Q: The target is TusB, a sulfurtransferase complex subunit from Thalassotalea: MLHIIRQSPFQQDISHELACLLTSHDEVVLIDDGVYFCQCLHLQLLLDKSKTVYLVQEHAQARGISAAKGTLGITFDELSTLILEANKTLTWQT

The starting binder is an antibody Fv, with heavy (HC) and light (LC) chains each numbered sequentially: VH: QVQLVQSGAEVRKPGASVTVSCKTSGYNFNDLLIVWVRQAPGQGLEWMGVIYPRLSLKYFAQKFKGRVTLTRDTSTSTVFMELSSLRSDDTAIYYCARSDPELRRAGNMYTADFWGQGTLVTVSS VL: DIVMTQSPLSLPVTPGEAASISCRSSQSLLYNNRNNYLDWYLQKPGQSPQLLIYLASNRFTGVPHRFSGSGSGTEFTLKISRVEAEDVGVYYCMQSLRTPTFGQGTKVEIK

In silico complex, binder last:
């Protein structure tokens, strides 16, 4: 499953709820305000519980966010490929 | 069993290009990062670059940026490293290696657990 | 680039003897006060490198318990408690905090 995180952990911290649902085969992509997970210590919980954590570069750059170690930076086009390849997606937003 | 099998030795003249292939088996090709490392005769190891085959994401050491091209063929589970504008000091054994997802989860994206057998590239006049 | 400096560069040992290899980095490898991004590899004569230790102190699967890694920040040590004949080869540290770089290598050989 691909989890699409659009909300900031500083607005609403979903990290514990998400960690309960994640399996080692699941992936996470940080988009929009979700890129603020790069400044949150709870990112480590997502890194520990998922196969891969992706970061949309354009969204991080727009917010002045540096990629956190352990994340894979992707473009918007690469995000589209990731979504098309996913069997199931779950979006986390307010 | 995890295996990385590289193409055979190559001889080139200065100014030419060379391509080394790295065929992987025993794991999901798209789950891992493939790193490239070289070793000149009698010298230490030198990190060159990495590819994430699933999305063809690439990162290179500055020394090799502009001379190294990394590509993949998902249908054959193979990564290719091309080094262009060869010089005599590019004579080396070139290794491919993989980074395990378990190591990657700790943010350890470049740690290489399984290595190919190496490919000697000789650049001589 | 982060410069990695190993010492000694040559280490002759007697079987059953302990061995110690140092690795120093030009800047701290500790990230977010959590992990040190340093690996240790062994290259036996005529072979490809093999992973021994990752994240400074974690022994890779199948690596004998006589190998241990320690250190933090800029100074790291690989110890072999009782060297065996099969332990000969060149030992490399590598940092993976930024663009990876290797130390020069430490050649361990039986005297």
């Amino acid at each position: 499953m691909l989890h699409i995180i659009r909300q900031s952990p500083f607005q609403q911290d979903i990290s514990h709820e998400l960690a309960c649902l994640l399996t080692s085969h699941d992936e996470v992509v940080l988009i929009d305000d979700g890129v603020y997970f790069c400044q949150c210590l709870h990112l480590q919980l997502l890194l520990d519980k998922s196969k891969t954590v992706y970061l949309v570069q354009e969204h991080a750059q727009a917010r002045g966010i540096s990629a956190a170690k352990g994340t894979l930076g992707i473009t918007f086009d690469e995000l589209s490929t990731l979504i098309l390849e996913a069997n199931k997606t779950l979006t986390w937003q307010t | 069993q995890v295996q990385l099998v590289q193409s055979g030795a190559e001889v080139r003249k200065p100014g030419a290009s060379v391509t080394v292939s790295c065929k992987t088996s025993g794991y999901n090709f798209n789950d891992l990062l493939i790193v490239w490392v070289r070793q000149a005769p009698g010298q230490g190891l030198e990190w060159m670059g990495v590819i994430y085959p699933r999305l063809s994401l690439k990162y290179f050491a500055q020394k090799f940026k502009g001379r190294v091209t990394l590509t993949r063929d998902t249908s054959t589970s193979t990564v290719f490293m091309e080094l262009s504008s060869l010089r005599s000091d590019d004579t080396a054994i070139y290794y491919c290696a993989r980074s395990d997802p378990e190591l990657r989860r700790a943010g350890n994206m470049y740690t290489a657990d399984f290595w190919g057998q190496g490919t000697l590239v000789t650049v001589s006049s | 680039d982060i410069v990695m400096t190993q010492s000694p560069l040559s280490l002759p040992v007697t079987p059953g003897e302990a061995a110690s290899i140092s690795c120093r980095s030009s800047q701290s490898l500790l990230y977010n006060n959590r992990n040190n991004y340093l690996d240790w590899y062994l290259q036996k004569p005529g072979q490809s490198p093999q992973l021994l230790i990752y994240l400074a102190s974690n022994r890779f699967t199948g690596v004998p318990h006589r190998f241990s890694g320690s250190g933090s920040g800029t100074e790291f040590t690989l110890k072999i408690s009782r060297v065996e004949a099969e332990d000969v080869g060149v030992y490399y540290c590598m940092q993976s905090l930024r663009t990876p770089t290797f130390g020069q290598g430490t050649k361990v050989e039986i005297k």

What is the site like?

A: It spans helices, strands and loops of TusB, combining a largely hydrophobic patch (Tyr54, Leu72, Ile74) with acidic Glu27 and Glu85 and basic Lys51 and Lys69. All structures and binding changes here are computational predictions, not observations.

Q: What happens with HC N28S, R104F, R105G and D113E?

A: HC Arg104 hydrogen-bonds to target Thr52, and HC Arg105 to the target's Ser50 backbone; the others have no lasting contact. The modelled interface deteriorates sharply, leaving no reliable pose. Losing those bonds may matter, but no single mutation can be blamed.

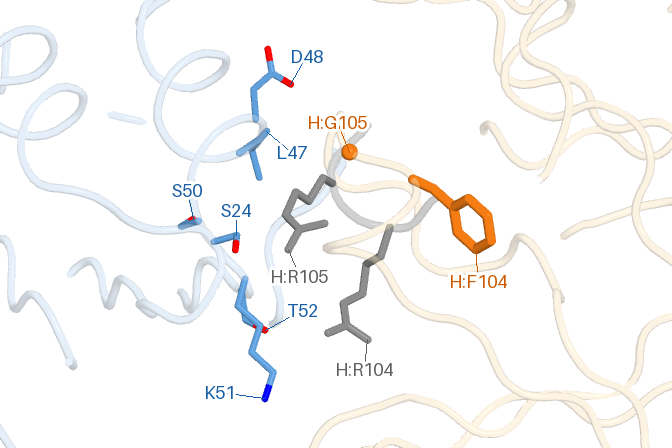
HC R105G and R104F are shown near target Ser50 and Thr52, with old side chains gray, new ones orange and target residues blue. These views use one predicted model apiece and draw its polar contacts as dashes; the text follows the consensus of the predictions, so the two can differ.

Q: And HC Y52S with R105L?

A: HC Tyr52 hydrogen-bonds to target Tyr54 and rests against it and Leu72, while HC Arg105 reaches target Ser50. The pair is expected to hurt badly, and the antibody's placement becomes uncertain. Serine may be too small to replace the ring.

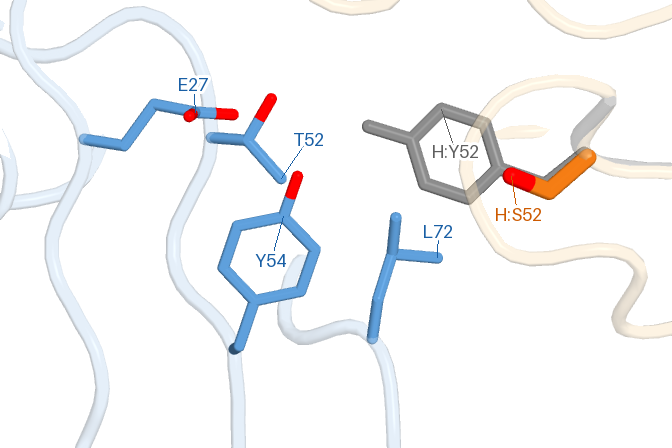
HC Y52S is overlaid on the earlier pose, beside target Tyr54 and Leu72.

Q: What about HC L57H with LC Y31L?

A: HC Leu57 lies against target Ile74 and Glu78; LC Tyr31 touches target Lys69 and hydrogen-bonds to its backbone. The modelled interface deteriorates greatly, with no dependable arrangement. Histidine's polarity or the missing tyrosine hydroxyl could be responsible.

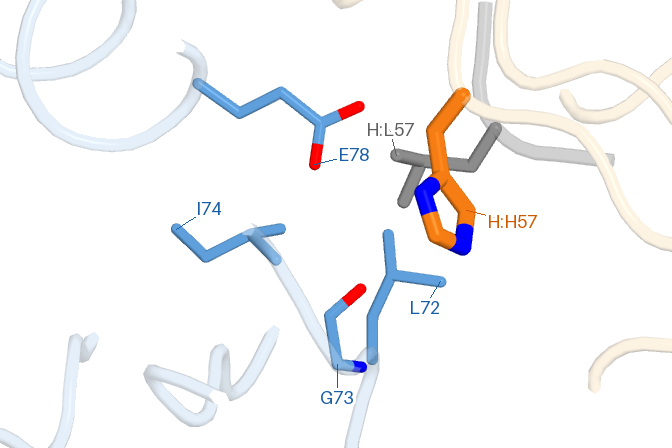
HC L57H appears with target Leu72, Ile74 and Glu78.

Q: How do HC D31I, R104W, R105Y and G107W fare?

A: HC Asp31 forms a salt bridge with target Lys51, the arginines bond to target Thr52 and Ser50, and HC Gly107 grazes target Lys69 and Gly70. This set is expected to hurt severely. No convincing pose emerges, perhaps because the salt bridge goes and bulky rings crowd CDR-H3.

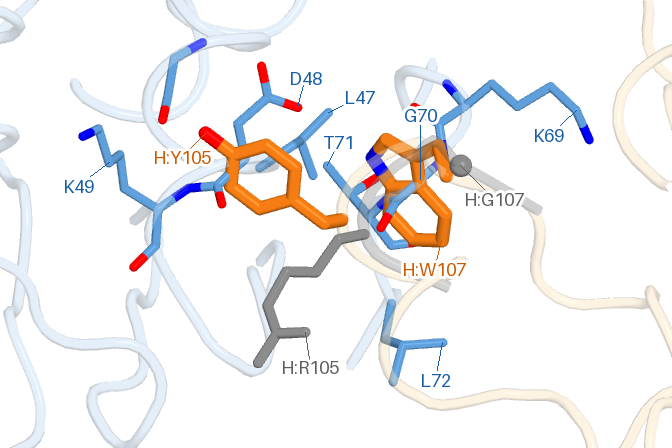
HC G107W and R105Y are overlaid on the earlier pose, near target Asp48, Lys69 and Gly70.

Q: What do HC P101K and R105G do?

A: In CDR-H3, Pro101 has no stable contact, while Arg105 bonds to target Ser50. The modelled interface improves, making this the working design. HC Lys101 hydrogen-bonds to the backbone of target Ser50 and Lys51, and HC Gly105's backbone to target Gln44. Lysine plausibly takes over arginine's role while glycine lets the loop adjust.

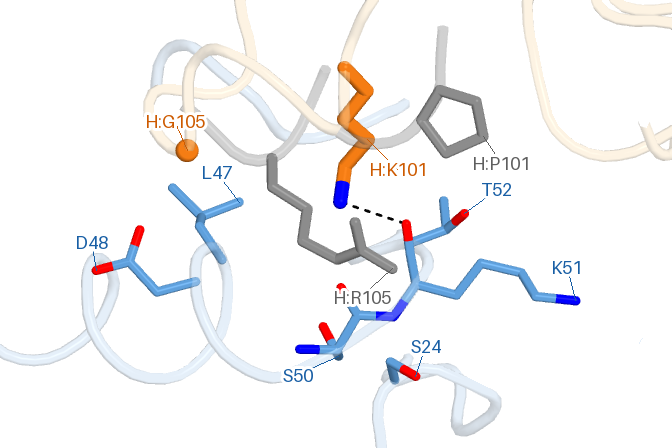
HC R105G and P101K are drawn with target Ser50 and Lys51.

Q: And HC L33A with LC N33D, N35Y and S96T?

A: Only LC Ser96 engages the target, through a backbone hydrogen bond to Lys69. The mutations are expected to help, and all join the working design. LC Thr96 keeps that bond, LC Tyr35 brushes target Gln44, and HC Leu57 gains target Leu72, though HC Tyr52 loses target Tyr54. These mixed changes don't clearly explain the gain.

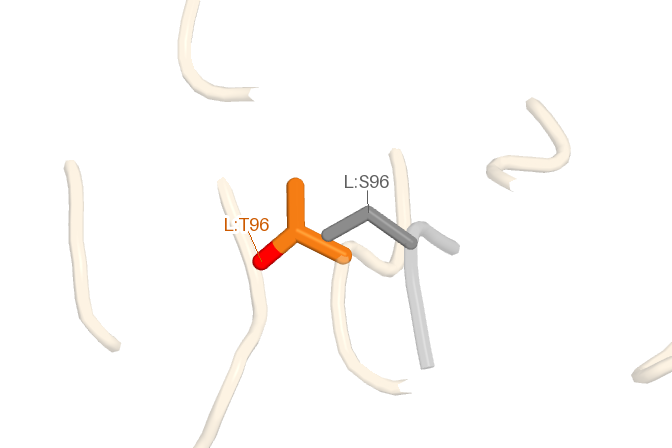
LC S96T is shown with no target residue close enough to draw.

Q: What follows from HC Y59S and LC Y35S?

A: HC Tyr59 hydrogen-bonds to the target's Gly73 backbone, and LC Tyr35 skims target Gln44. Here the modelled interface deteriorates. Neither serine holds a contact, probably for lack of reach, although HC Tyr52 regains packing against target Tyr54.

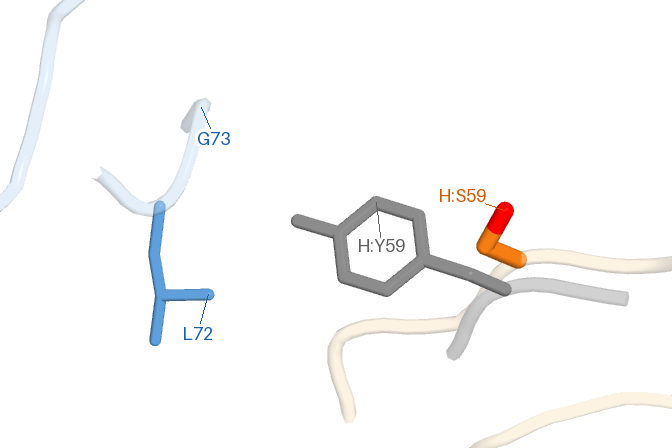
HC Y59S appears beside target Leu72 and Gly73.

Q: How about LC N58K and R98T?

A: Neither residue, in CDR-L2 and CDR-L3 respectively, steadily touches TusB. Predicted binding is about the same, so the working design stays. HC Arg54 gains packing against target Glu27, but the replacements remain unengaged, which may explain the tolerance.

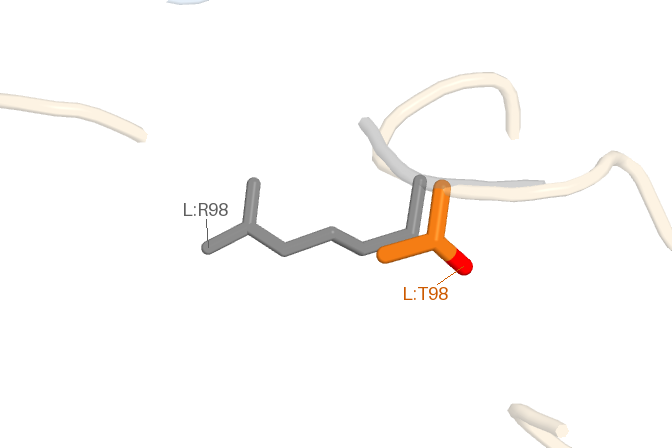
LC R98T is drawn without target residues, none being near enough.

Q: What about HC Y52M and A106L?

A: HC Tyr52 rests on target Leu72, and HC Ala106 lightly touches target Gln44 and Asp48. The pair is expected to hurt. HC Met52 still meets target Leu72, while HC Leu106 grazes only target Asp48. Despite added packing elsewhere, a flexible chain may substitute poorly for the ring, or leucine may fit awkwardly.

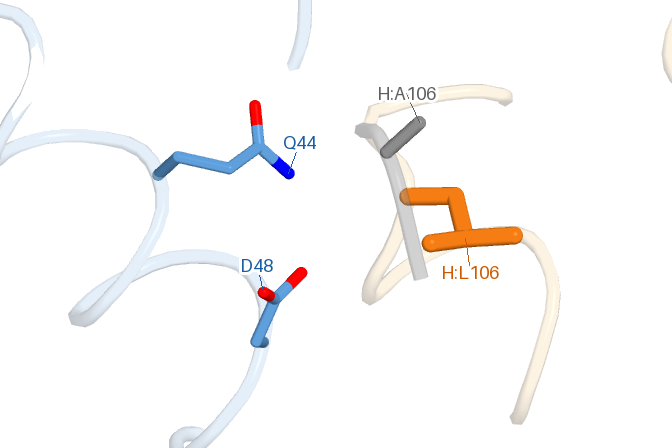
HC A106L is shown with target Gln44 and Asp48.

Q: And HC Y110F with LC Y35G, Y37F and L97M?

A: HC Tyr110 grazes target Lys69, LC Tyr37 packs against it, and LC Leu97's backbone bonds to it; LC Tyr35 brushes target Gln44. The modelled interface deteriorates steeply. HC Phe110 and LC Gly35 lose touch, yet LC Phe37 and Met97 still hold target Lys69, and LC Arg34 gains hydrogen bonds. The contacts don't explain so large a loss.

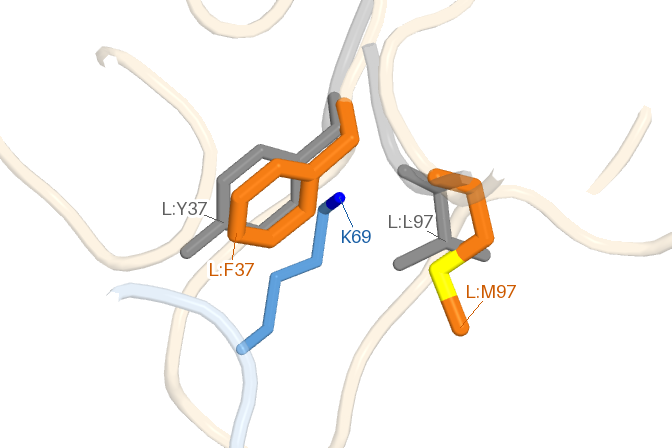
LC L97M and Y37F appear beside target Lys69.

Q: What does LC R98T do alone?

A: LC Arg98 has no persistent target contact. The modelled interface holds level, and the mutation isn't kept. Threonine is equally unengaged, though LC Leu97 gains packing against target Lys69. Both trials with this mutation suggest the arginine contributes little.

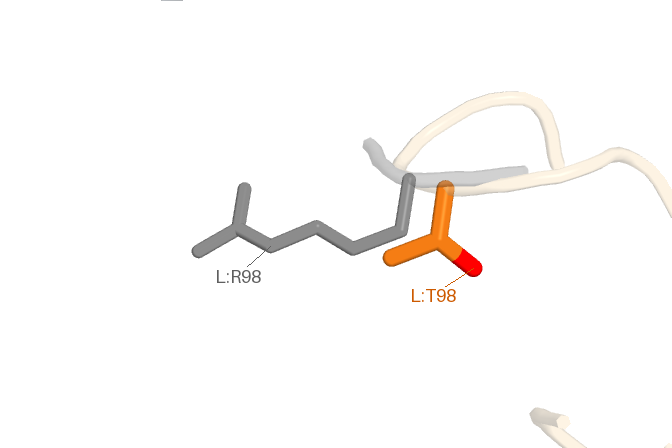
LC R98T is shown with no target residue in drawing range.

Q: How do HC L57I, K101G, R104F and M109I fare?

A: HC Leu57 touches target Leu72, Ile74 and Glu78; HC Lys101 bonds to target Lys51's backbone; HC Met109 covers target Gly70 and Leu72. HC Arg104 currently has no steady partner. The set is expected to hurt greatly. HC Gly101 and Phe104 are unengaged, HC Ile57 meets target Tyr54 and Ile74, and HC Ile109 keeps only target Leu72. The lost lysine bond and altered packing may both contribute.

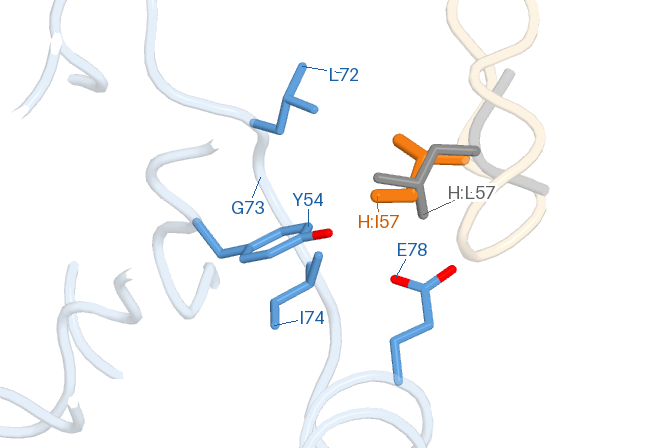
HC L57I is drawn with target Tyr54, Leu72, Ile74 and Glu78.

Q: What about HC R54H?

A: In CDR-H2, Arg54 forms salt bridges with target Glu27 and Glu85, while lying near positive target Lys51. The modelled interface deteriorates drastically, with no trustworthy pose. Shorter, mostly neutral histidine probably cannot sustain those bridges, which seem to outweigh any repulsion.

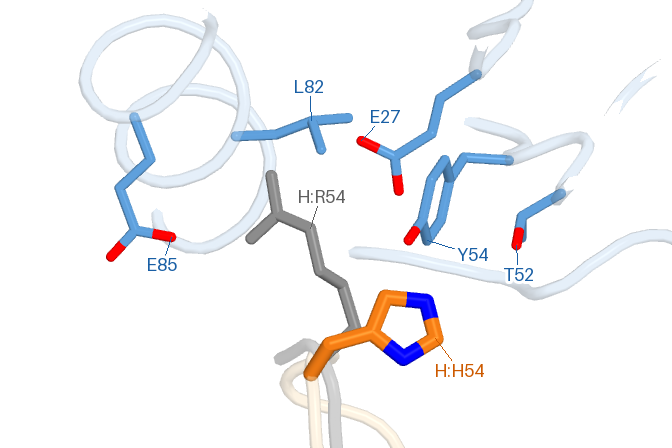
HC R54H is overlaid on the earlier pose, near target Glu27 and Glu85.

Q: And HC D31E with K101W?

A: Both residues pack against target Lys51, HC Asp31 pairing with its charge and HC Lys101 bonding to its backbone. These mutations are expected to hurt heavily. HC Glu31 keeps the salt bridge, but HC Trp101 finds no stable contact, the pose shifts, and HC Met109 loses target Gly70. Bulky tryptophan is the likelier cause, though it isn't isolated.

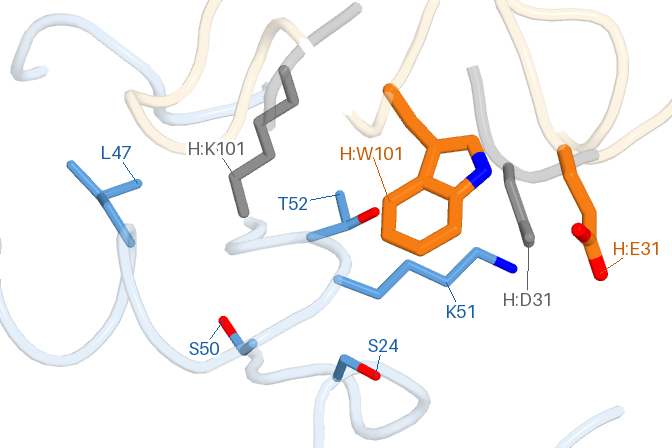
HC K101W and D31E appear with target Ser50 and Lys51.

Q: What happens with HC E102G?

A: Glu102, in CDR-H3, makes no sustained target contact. The modelled interface improves, and the mutation enters the working design. Glycine makes none either, so contacts offer no explanation; loop flexibility or removal of a negative charge might contribute.

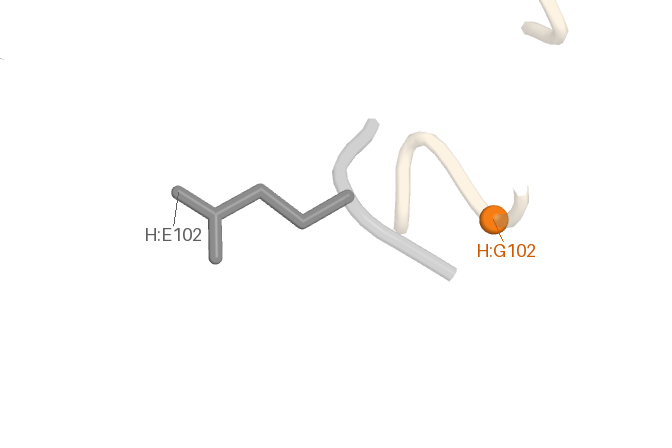
HC E102G is shown with the old binder overlaid on the new pose and no target residue close enough to draw.

Q: Which design comes out best?

A: The one carrying HC L33A, P101K, E102G and R105G with LC N33D, N35Y and S96T. Its interface is confidently modelled, and its predicted binding is far better than at the start: VH: QVQLVQSGAEVRKPGASVTVSCKTSGYNFNDLAIVWVRQAPGQGLEWMGVIYPRLSLKYFAQKFKGRVTLTRDTSTSTVFMELSSLRSDDTAIYYCARSDKGLRGAGNMYTADFWGQGTLVTVSS VL: DIVMTQSPLSLPVTPGEAASISCRSSQSLLYNDRYNYLDWYLQKPGQSPQLLIYLASNRFTGVPHRFSGSGSGTEFTLKISRVEAEDVGVYYCMQTLRTPTFGQGTKVEIK

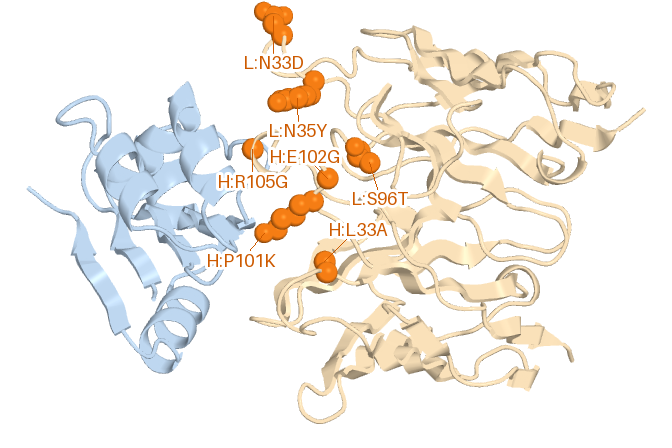
The final complex shows TusB in pale blue, the antibody in pale orange and side chains that differ from the start as orange spheres.

Q: So what does this target want from a binder?

A: The predictions favor complementary charges: HC Arg54 for target Glu27 and Glu85, the clearest single requirement, and an acid at HC 31 for target Lys51. Over the hydrophobic patch and its rim, they favor aromatic HC Tyr52 and nonpolar HC Leu55, Leu57 and Met109.

Exposed target backbone suits long hydrogen-bond donors: HC Tyr59 for target Gly73, HC Lys101 for target Lys51, and HC Arg104 for target Asp48 and Ser50. Target Lys69 is held by the rings of LC Tyr31 and Tyr37 and the backbone of LC Thr96 and Leu97.

The predictions also favor glycine at HC 102 and, alongside Lys101, at HC 105. They argue against histidine at HC 54 and, less certainly because those mutations come in groups, against shrinking contact tyrosines or loading CDR-H3 with bulky aromatics.